Fitting an antibody to a mixed-charge patch on a bacterial DUF3862 protein

Some protein surfaces offer a binder one obvious handle. This one offers several that conflict. The target is a DUF3862 domain-containing protein from Aeromonas, and the patch considered here sets acidic residues (D48, D49, D72) beside basic ones (K66, R68, K73), with greasy side chains (L51, I70, F76) between them. A binder has to cover the greasy parts without stranding a charge or a polar group. The binder is an antibody Fv, a heavy variable domain (VH) paired with a light one (VL).

No molecule described here has been made or tested: the structures and the binding outcomes are all computed predictions.

Target sequence: MKQIMIGALVALLLTGCSKLNRDNYDKLKMGMTYAQASEILGKAERCDDALGTTSCVWGGEGKNIKIRFIADKATFFSSEGIN

Starting antibody: VH: QVQLQESGPGLVKPSETLSLTCTVSGGSISSSLYAWGWIRQPPGKGLEWIGSISSSGTTYYNPSLKSRVTISVDTSKNQFSLKMNSMTAADTAVYYCARTSFTTPSSFDDPVTPYSDYWGQGTLVTVSS VL: QSALTQPPSVSGAPGQRVAISCTGSSADSGGIHVVHWYQQLPRTAPKLLIYGNDKRASGVPDRFSGSQSGTSASLVITGLQPEDEADYFCQSVDYIRKTLVFGTGTKVTVL

Antibody residues are numbered sequentially along each chain, not by a standard antibody scheme.

In the starting model, the third heavy-chain loop, CDR-H3, does much of the covering. VH F102 lies against target G52, T53 and I70, while VH F108 covers S55, K66, I67, R68 and F76. VH Y60, in CDR-H2, rests on L51 and G52. From the light chain, VL V93 and L100 touch L51, and VL K98 hydrogen-bonds to the backbone of D49. Each mutant below is compared with the best design so far, the template.

The first substitution is VH F102->Y, in CDR-H3. The mutant comes out level with the template in the prediction, so the template stays. Y102 keeps its contacts with target G52 and I70 but loses the one with T53. Tyrosine preserves the aromatic ring, which may be why the added hydroxyl makes little difference.

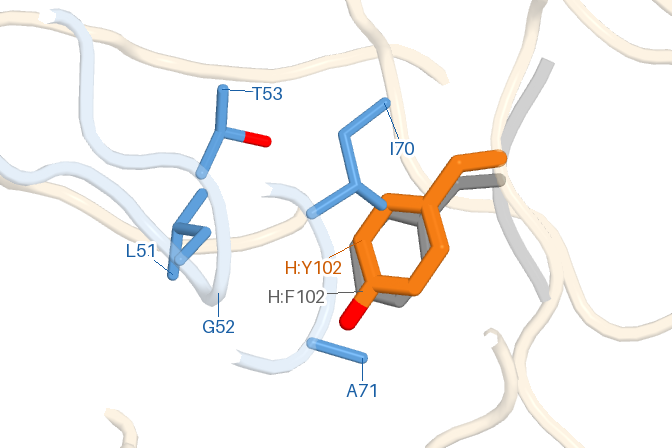
Close-up of VH F102->Y, with the old side chain in gray, the new one in orange, and target residues L51, G52, T53, I70 and A71 in blue. The close-ups each come from a single predicted structure, whose polar contacts are dashed; the text counts only contacts that most of the models share.

Next is VH S54->K, in CDR-H2. This mutant outperforms the template in silico and becomes the new template. S54 only grazes target D72, whereas K54 forms a salt bridge with it, lies against A71 and D72, and hydrogen-bonds to the backbone of A71. Nearby, VH Y60 gains a hydrogen bond to D49, although VH S56 and VL K98 each lose one. A positive charge facing an acidic residue is a likely reason for the predicted gain.

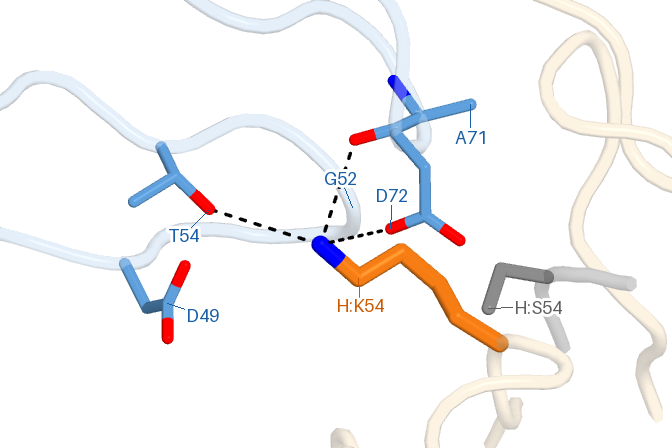
Close-up of VH S54->K, showing target residues D49, G52, T54, A71 and D72.

On the light chain, VL T99->D changes a CDR-L3 residue at the edge of the interface. The mutant is expected to be a weaker binder, and the template is kept. Both T99 and D99 make only slight contact with target L51, so the new acid finds no partner. VH K54 also loses its contacts with A71. A negative charge beside a greasy residue, in a patch that already has several acids, is a plausible cause.

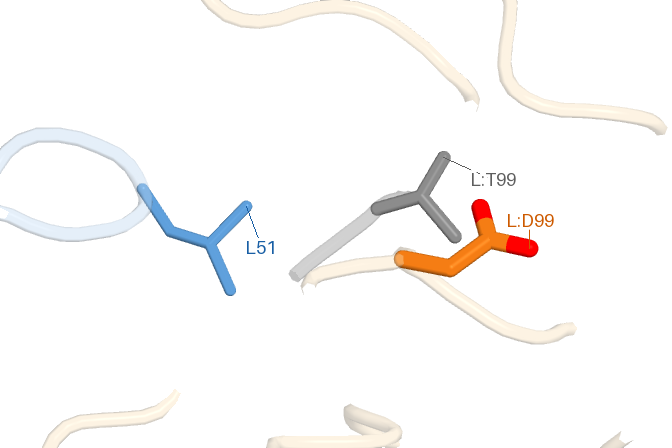
Close-up of VL T99->D, showing target residue L51.

A double mutant follows, VH S107->Y/VL Y95->F, with one change in each chain's third loop. It falls far behind in the prediction, and the template is unchanged. In the template, S107 sits lightly near target R68 and F76, while VL Y95 has no steady contact with the target. The model gives no reliable placement for the mutant, so its contacts can't explain the drop, and the two substitutions can't be separated.

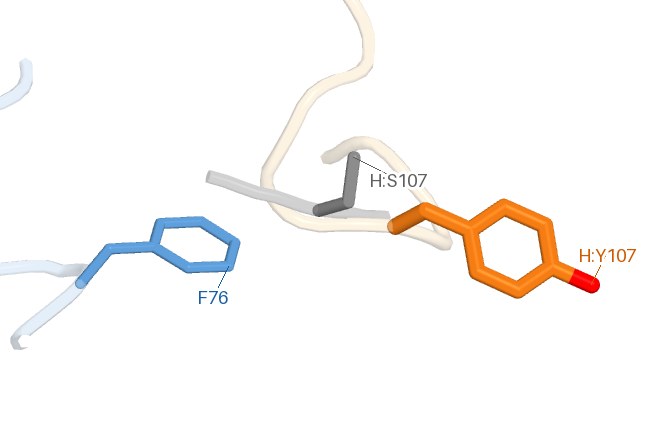
Close-up of VH S107->Y, with the mutant laid onto the earlier design's pose and target residue F76 shown.

VH S32->W/Y60->L changes CDR-H1 and CDR-H2 together. The prediction is again much worse, and the template stands. Before the change, S32 touches D72 and pairs with it backbone to backbone, while Y60 hydrogen-bonds to D49 and covers D49, A50, L51 and G52. Leucine can't make a side-chain hydrogen bond, so losing the one to D49 may contribute. But the mutant's binding pose is unreliable, and tryptophan at 32 could be equally to blame.

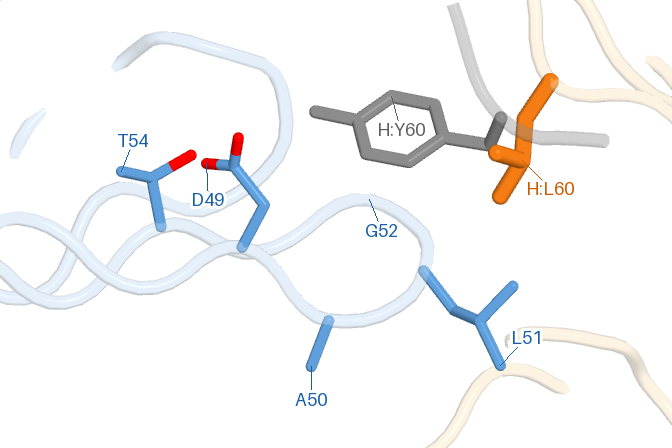
Close-up of VH Y60->L, showing target residues D49, A50, L51, G52 and T54.

VH F102->N/S106->P returns to CDR-H3. This mutant is predicted to be a far weaker binder and is not carried forward. F102 lies across target G52, T53, I70 and A71 in the template, and S106 just brushes F76. Asparagine is smaller and polar, a poor replacement for an aromatic ring against I70, whereas tyrosine at the same position was tolerated. Still, the proline arrives at the same time, and no dependable pose shows which change matters more.

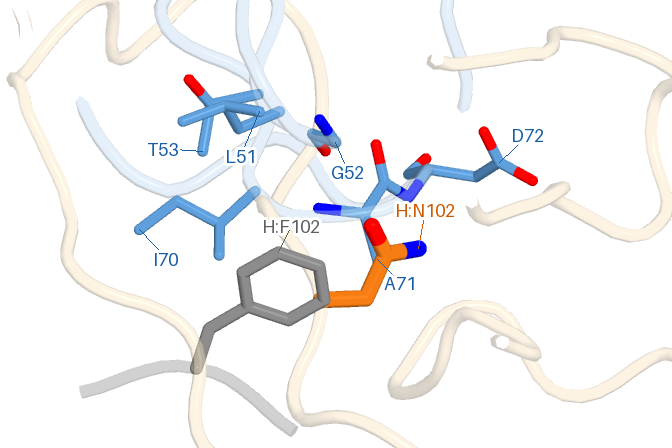
Close-up of VH F102->N, with the mutant laid onto the earlier design's pose and target residues L51, G52, T53, I70, A71 and D72 shown.

VL K98->A is a single change in CDR-L3. The mutant underperforms badly in silico, so the template remains. That is a large predicted loss for a residue that makes only light contact with target D49 and L51. Alanine removes the positive charge near the target's acidic residues, which could account for some of it. With no trustworthy pose for the mutant, the contacts alone don't explain the size of the effect.

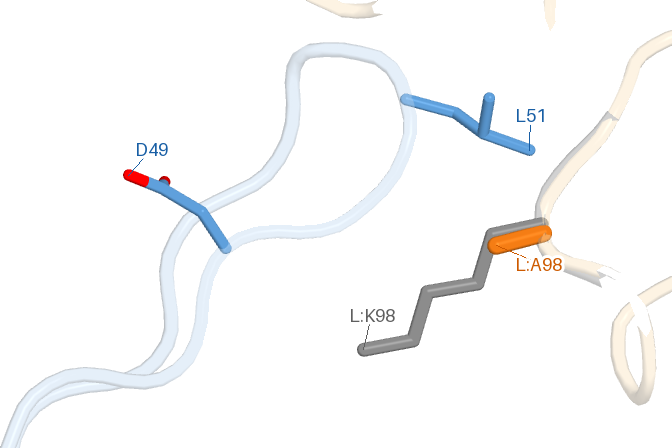
Close-up of VL K98->A, with the mutant laid onto the earlier design's pose and target residues D49 and L51 shown.

VH L33->Y enlarges a CDR-H1 side chain. The mutant is predicted to bind about as well as the template, which stays in place. L33 rests on target K73; Y33 does the same and adds T75. Elsewhere, VH S56 gains a hydrogen bond to D72 and F108 reaches S55 and V57, but K54 loses its hydrogen bond to the backbone of A71 and F102 loses its contact with that residue. These gains and losses may roughly cancel.

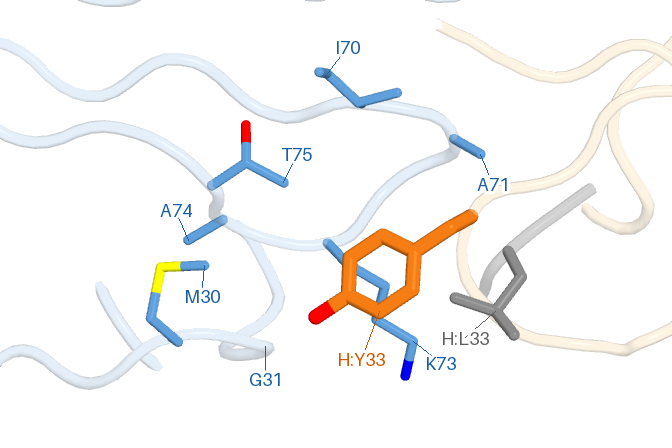
Close-up of VH L33->Y, showing target residues M30, G31, I70, A71, K73, A74 and T75.

VH L33->P/F108->W pairs a CDR-H1 change with one in CDR-H3. This mutant comes out ahead in the prediction and becomes the template. P33 leaves K73 and rests on target I70. W108 keeps K66, R68 and F76, adds S55 and I67, and gives up F77; its backbone still hydrogen-bonds to R68. VL K98 now forms a salt bridge with D48. Tryptophan's larger aromatic surface may help, but the proline could also deserve credit.

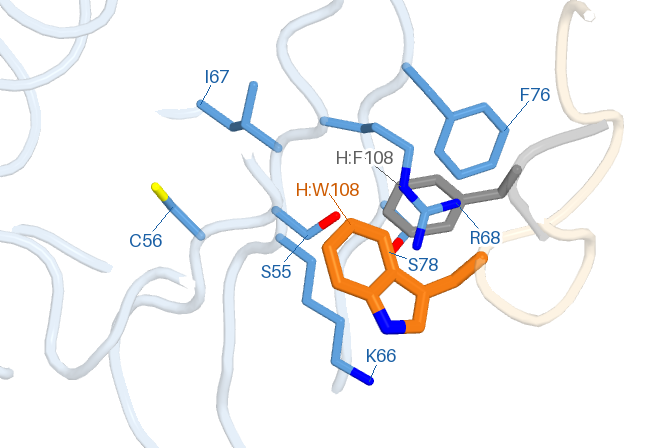
Close-up of VH F108->W, showing target residues S55, C56, K66, I67, R68, F76 and S78.

VH P105->G strips a CDR-H3 residue of its side chain. The predicted binding drops sharply, and the template is retained. P105 lies against target F76, and glycine has no side chain to cover that ring. Glycine also makes the loop more flexible, which may add to the loss, though the mutant has no well-defined pose to confirm either idea.

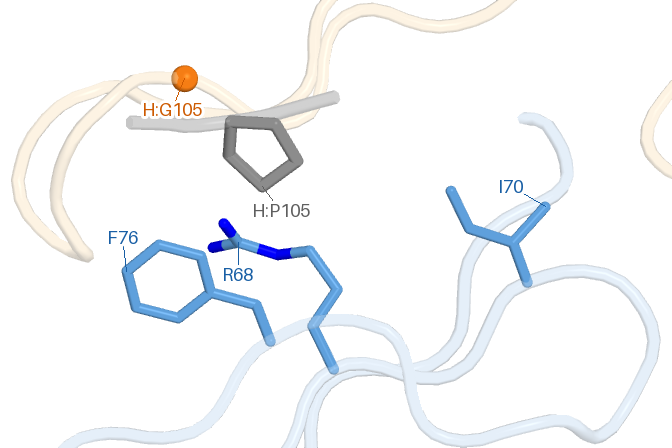
Close-up of VH P105->G, showing target residues R68, I70 and F76.

VH P105->I/VL V93->M tries a larger greasy side chain at the same VH position, along with a change in CDR-L3. It is expected to be a much weaker binder, and the template holds. I105 touches both K66 and F76, more than P105 did, while M93 moves from L51 to A50. The whole antibody also sits differently on the target, so local contacts can't show which substitution is responsible.

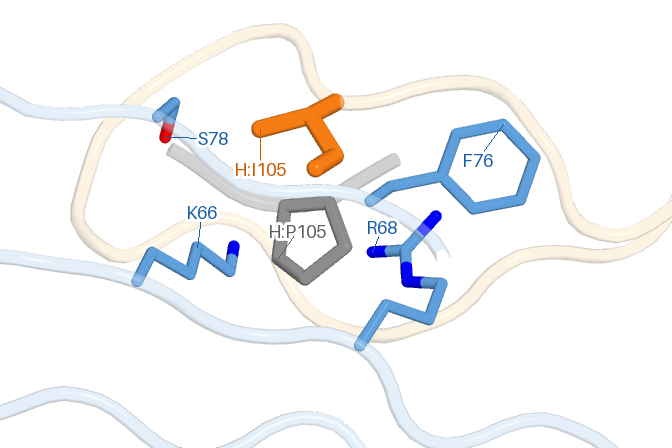
Close-up of VH P105->I, with the old binder laid onto the new pose and target residues K66, R68, F76 and S78 shown.

VH S32->L/T58->Y alters CDR-H1 and CDR-H2. The mutant falls behind the template in silico and is set aside. L32 touches target K73, just as S32 did. Y58 gains a hydrogen bond to D49, but VH Y60 loses its own bond to D49 and its contact with A50. The new tyrosine seems to replace an existing interaction rather than add one, although leucine's share of the loss is unknown.

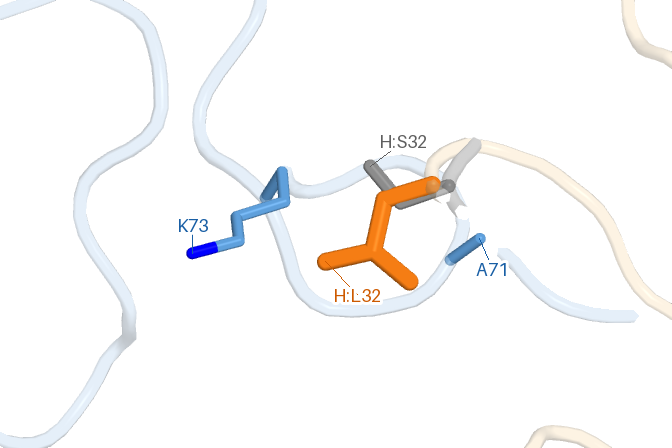
Close-up of VH S32->L, showing target residues A71 and K73.

VH S32->G/P105->I brings isoleucine back to position 105 with a different partner. This time the mutant is expected to be a stronger binder than the template, and it takes over that role. G32 gives up the contact with K73, while I105 covers R68 as well as F76. VH P114 also gains contact with L51. Broader greasy cover over F76 is a reasonable explanation, but the glycine's effect can't be isolated. The result does show that I105 can be accommodated when VL V93 is left alone.

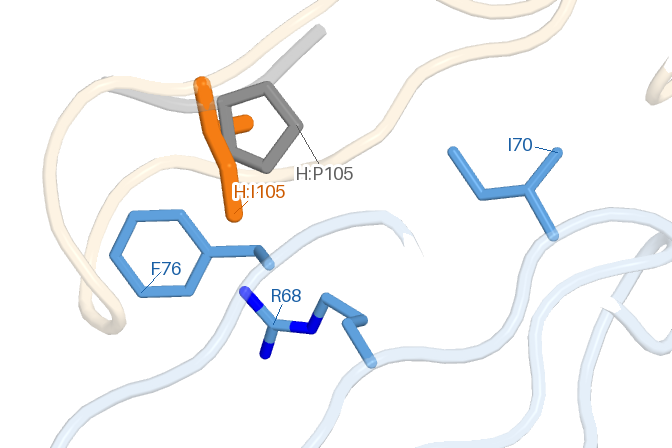
Close-up of VH P105->I, showing target residues R68, I70 and F76.

VH K54->S undoes the earlier lysine substitution in this newer setting. The mutant is predicted to bind less well, so K54 stays. S54 still reaches A71 and hydrogen-bonds to D72, but the salt bridge is gone, and VH Y60 loses its contacts with D49. An uncharged serine is probably a weaker match for the acidic D72, in line with the gain predicted when lysine first appeared.

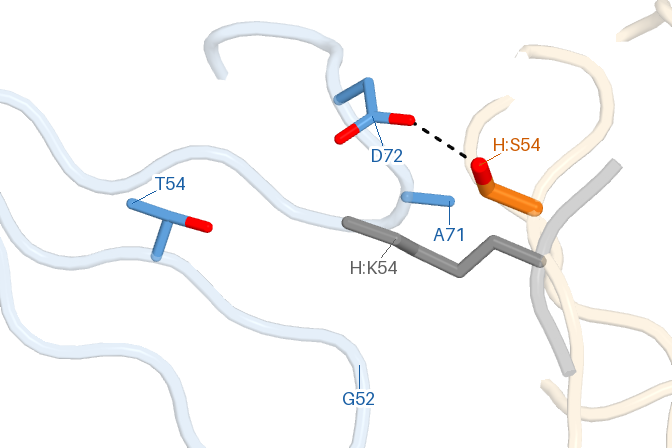
Close-up of VH K54->S, showing target residues G52, T54, A71 and D72.

VH Y60->T shortens the CDR-H2 tyrosine on its own. The mutant trails the template by a wide margin in the prediction and is rejected. Y60 hydrogen-bonds to D49 and covers D49, A50, L51 and G52; T60 keeps only L51. VL K98 also loses its salt bridge with D48. Threonine is polar but lacks the aromatic ring and the reach, which probably explains much of the loss.

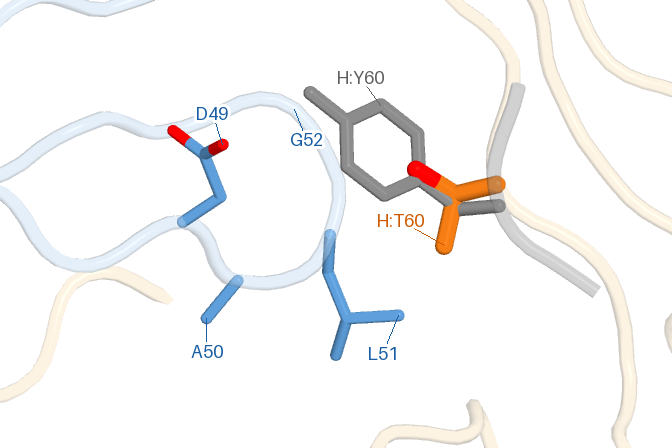
Close-up of VH Y60->T, showing target residues D49, A50, L51 and G52.

The best design overall is therefore the VH S32->G/P105->I mutant, which also carries K54, P33 and W108 from earlier rounds. It is predicted to be a far stronger binder than the starting antibody, though confidence in its modelled interface is only moderate.

Final antibody: VH: QVQLQESGPGLVKPSETLSLTCTVSGGSISSGPYAWGWIRQPPGKGLEWIGSIKSSGTTYYNPSLKSRVTISVDTSKNQFSLKMNSMTAADTAVYYCARTSFTTISSWDDPVTPYSDYWGQGTLVTVSS VL: QSALTQPPSVSGAPGQRVAISCTGSSADSGGIHVVHWYQQLPRTAPKLLIYGNDKRASGVPDRFSGSQSGTSASLVITGLQPEDEADYFCQSVDYIRKTLVFGTGTKVTVL

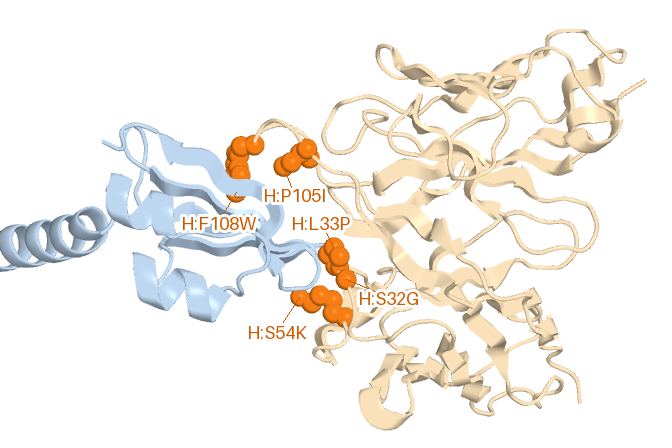
The whole final complex, with the target in pale blue, the binder in pale orange, and the side chains that differ from the start as orange spheres.

What does this target want from a binder? The predictions favor a positive charge at VH 54, facing target D72: lysine helps when added and costs when removed. They favor keeping lysine at VL 98, near D48 and D49, and avoiding a new acid at VL 99. VH 60 wants tyrosine, which can cover L51 and its neighbors while hydrogen-bonding to D49; threonine fails there alone, and leucine fails in company.

On the greasy side, VH 102 suits an aromatic residue against I70, with phenylalanine and tyrosine about equal. Asparagine looks unpromising, though it was only tried beside a proline. VH 108 accepts a broad aromatic over K66, R68 and F76, and tryptophan appears in the better design, but its separate contribution is unproven. VH 105 needs a side chain against F76: glycine is strongly disfavored, while isoleucine does well or badly depending on what accompanies it. VL V93, resting on L51, is best left alone until methionine is tested there by itself. VH 33 looks more permissive, since tyrosine changes little and proline sits in a winning pair. The broader lesson is to match the target's acids with lysine or tyrosine, cover its greasy residues with well-filled side chains, and judge paired substitutions cautiously until each has been tried alone.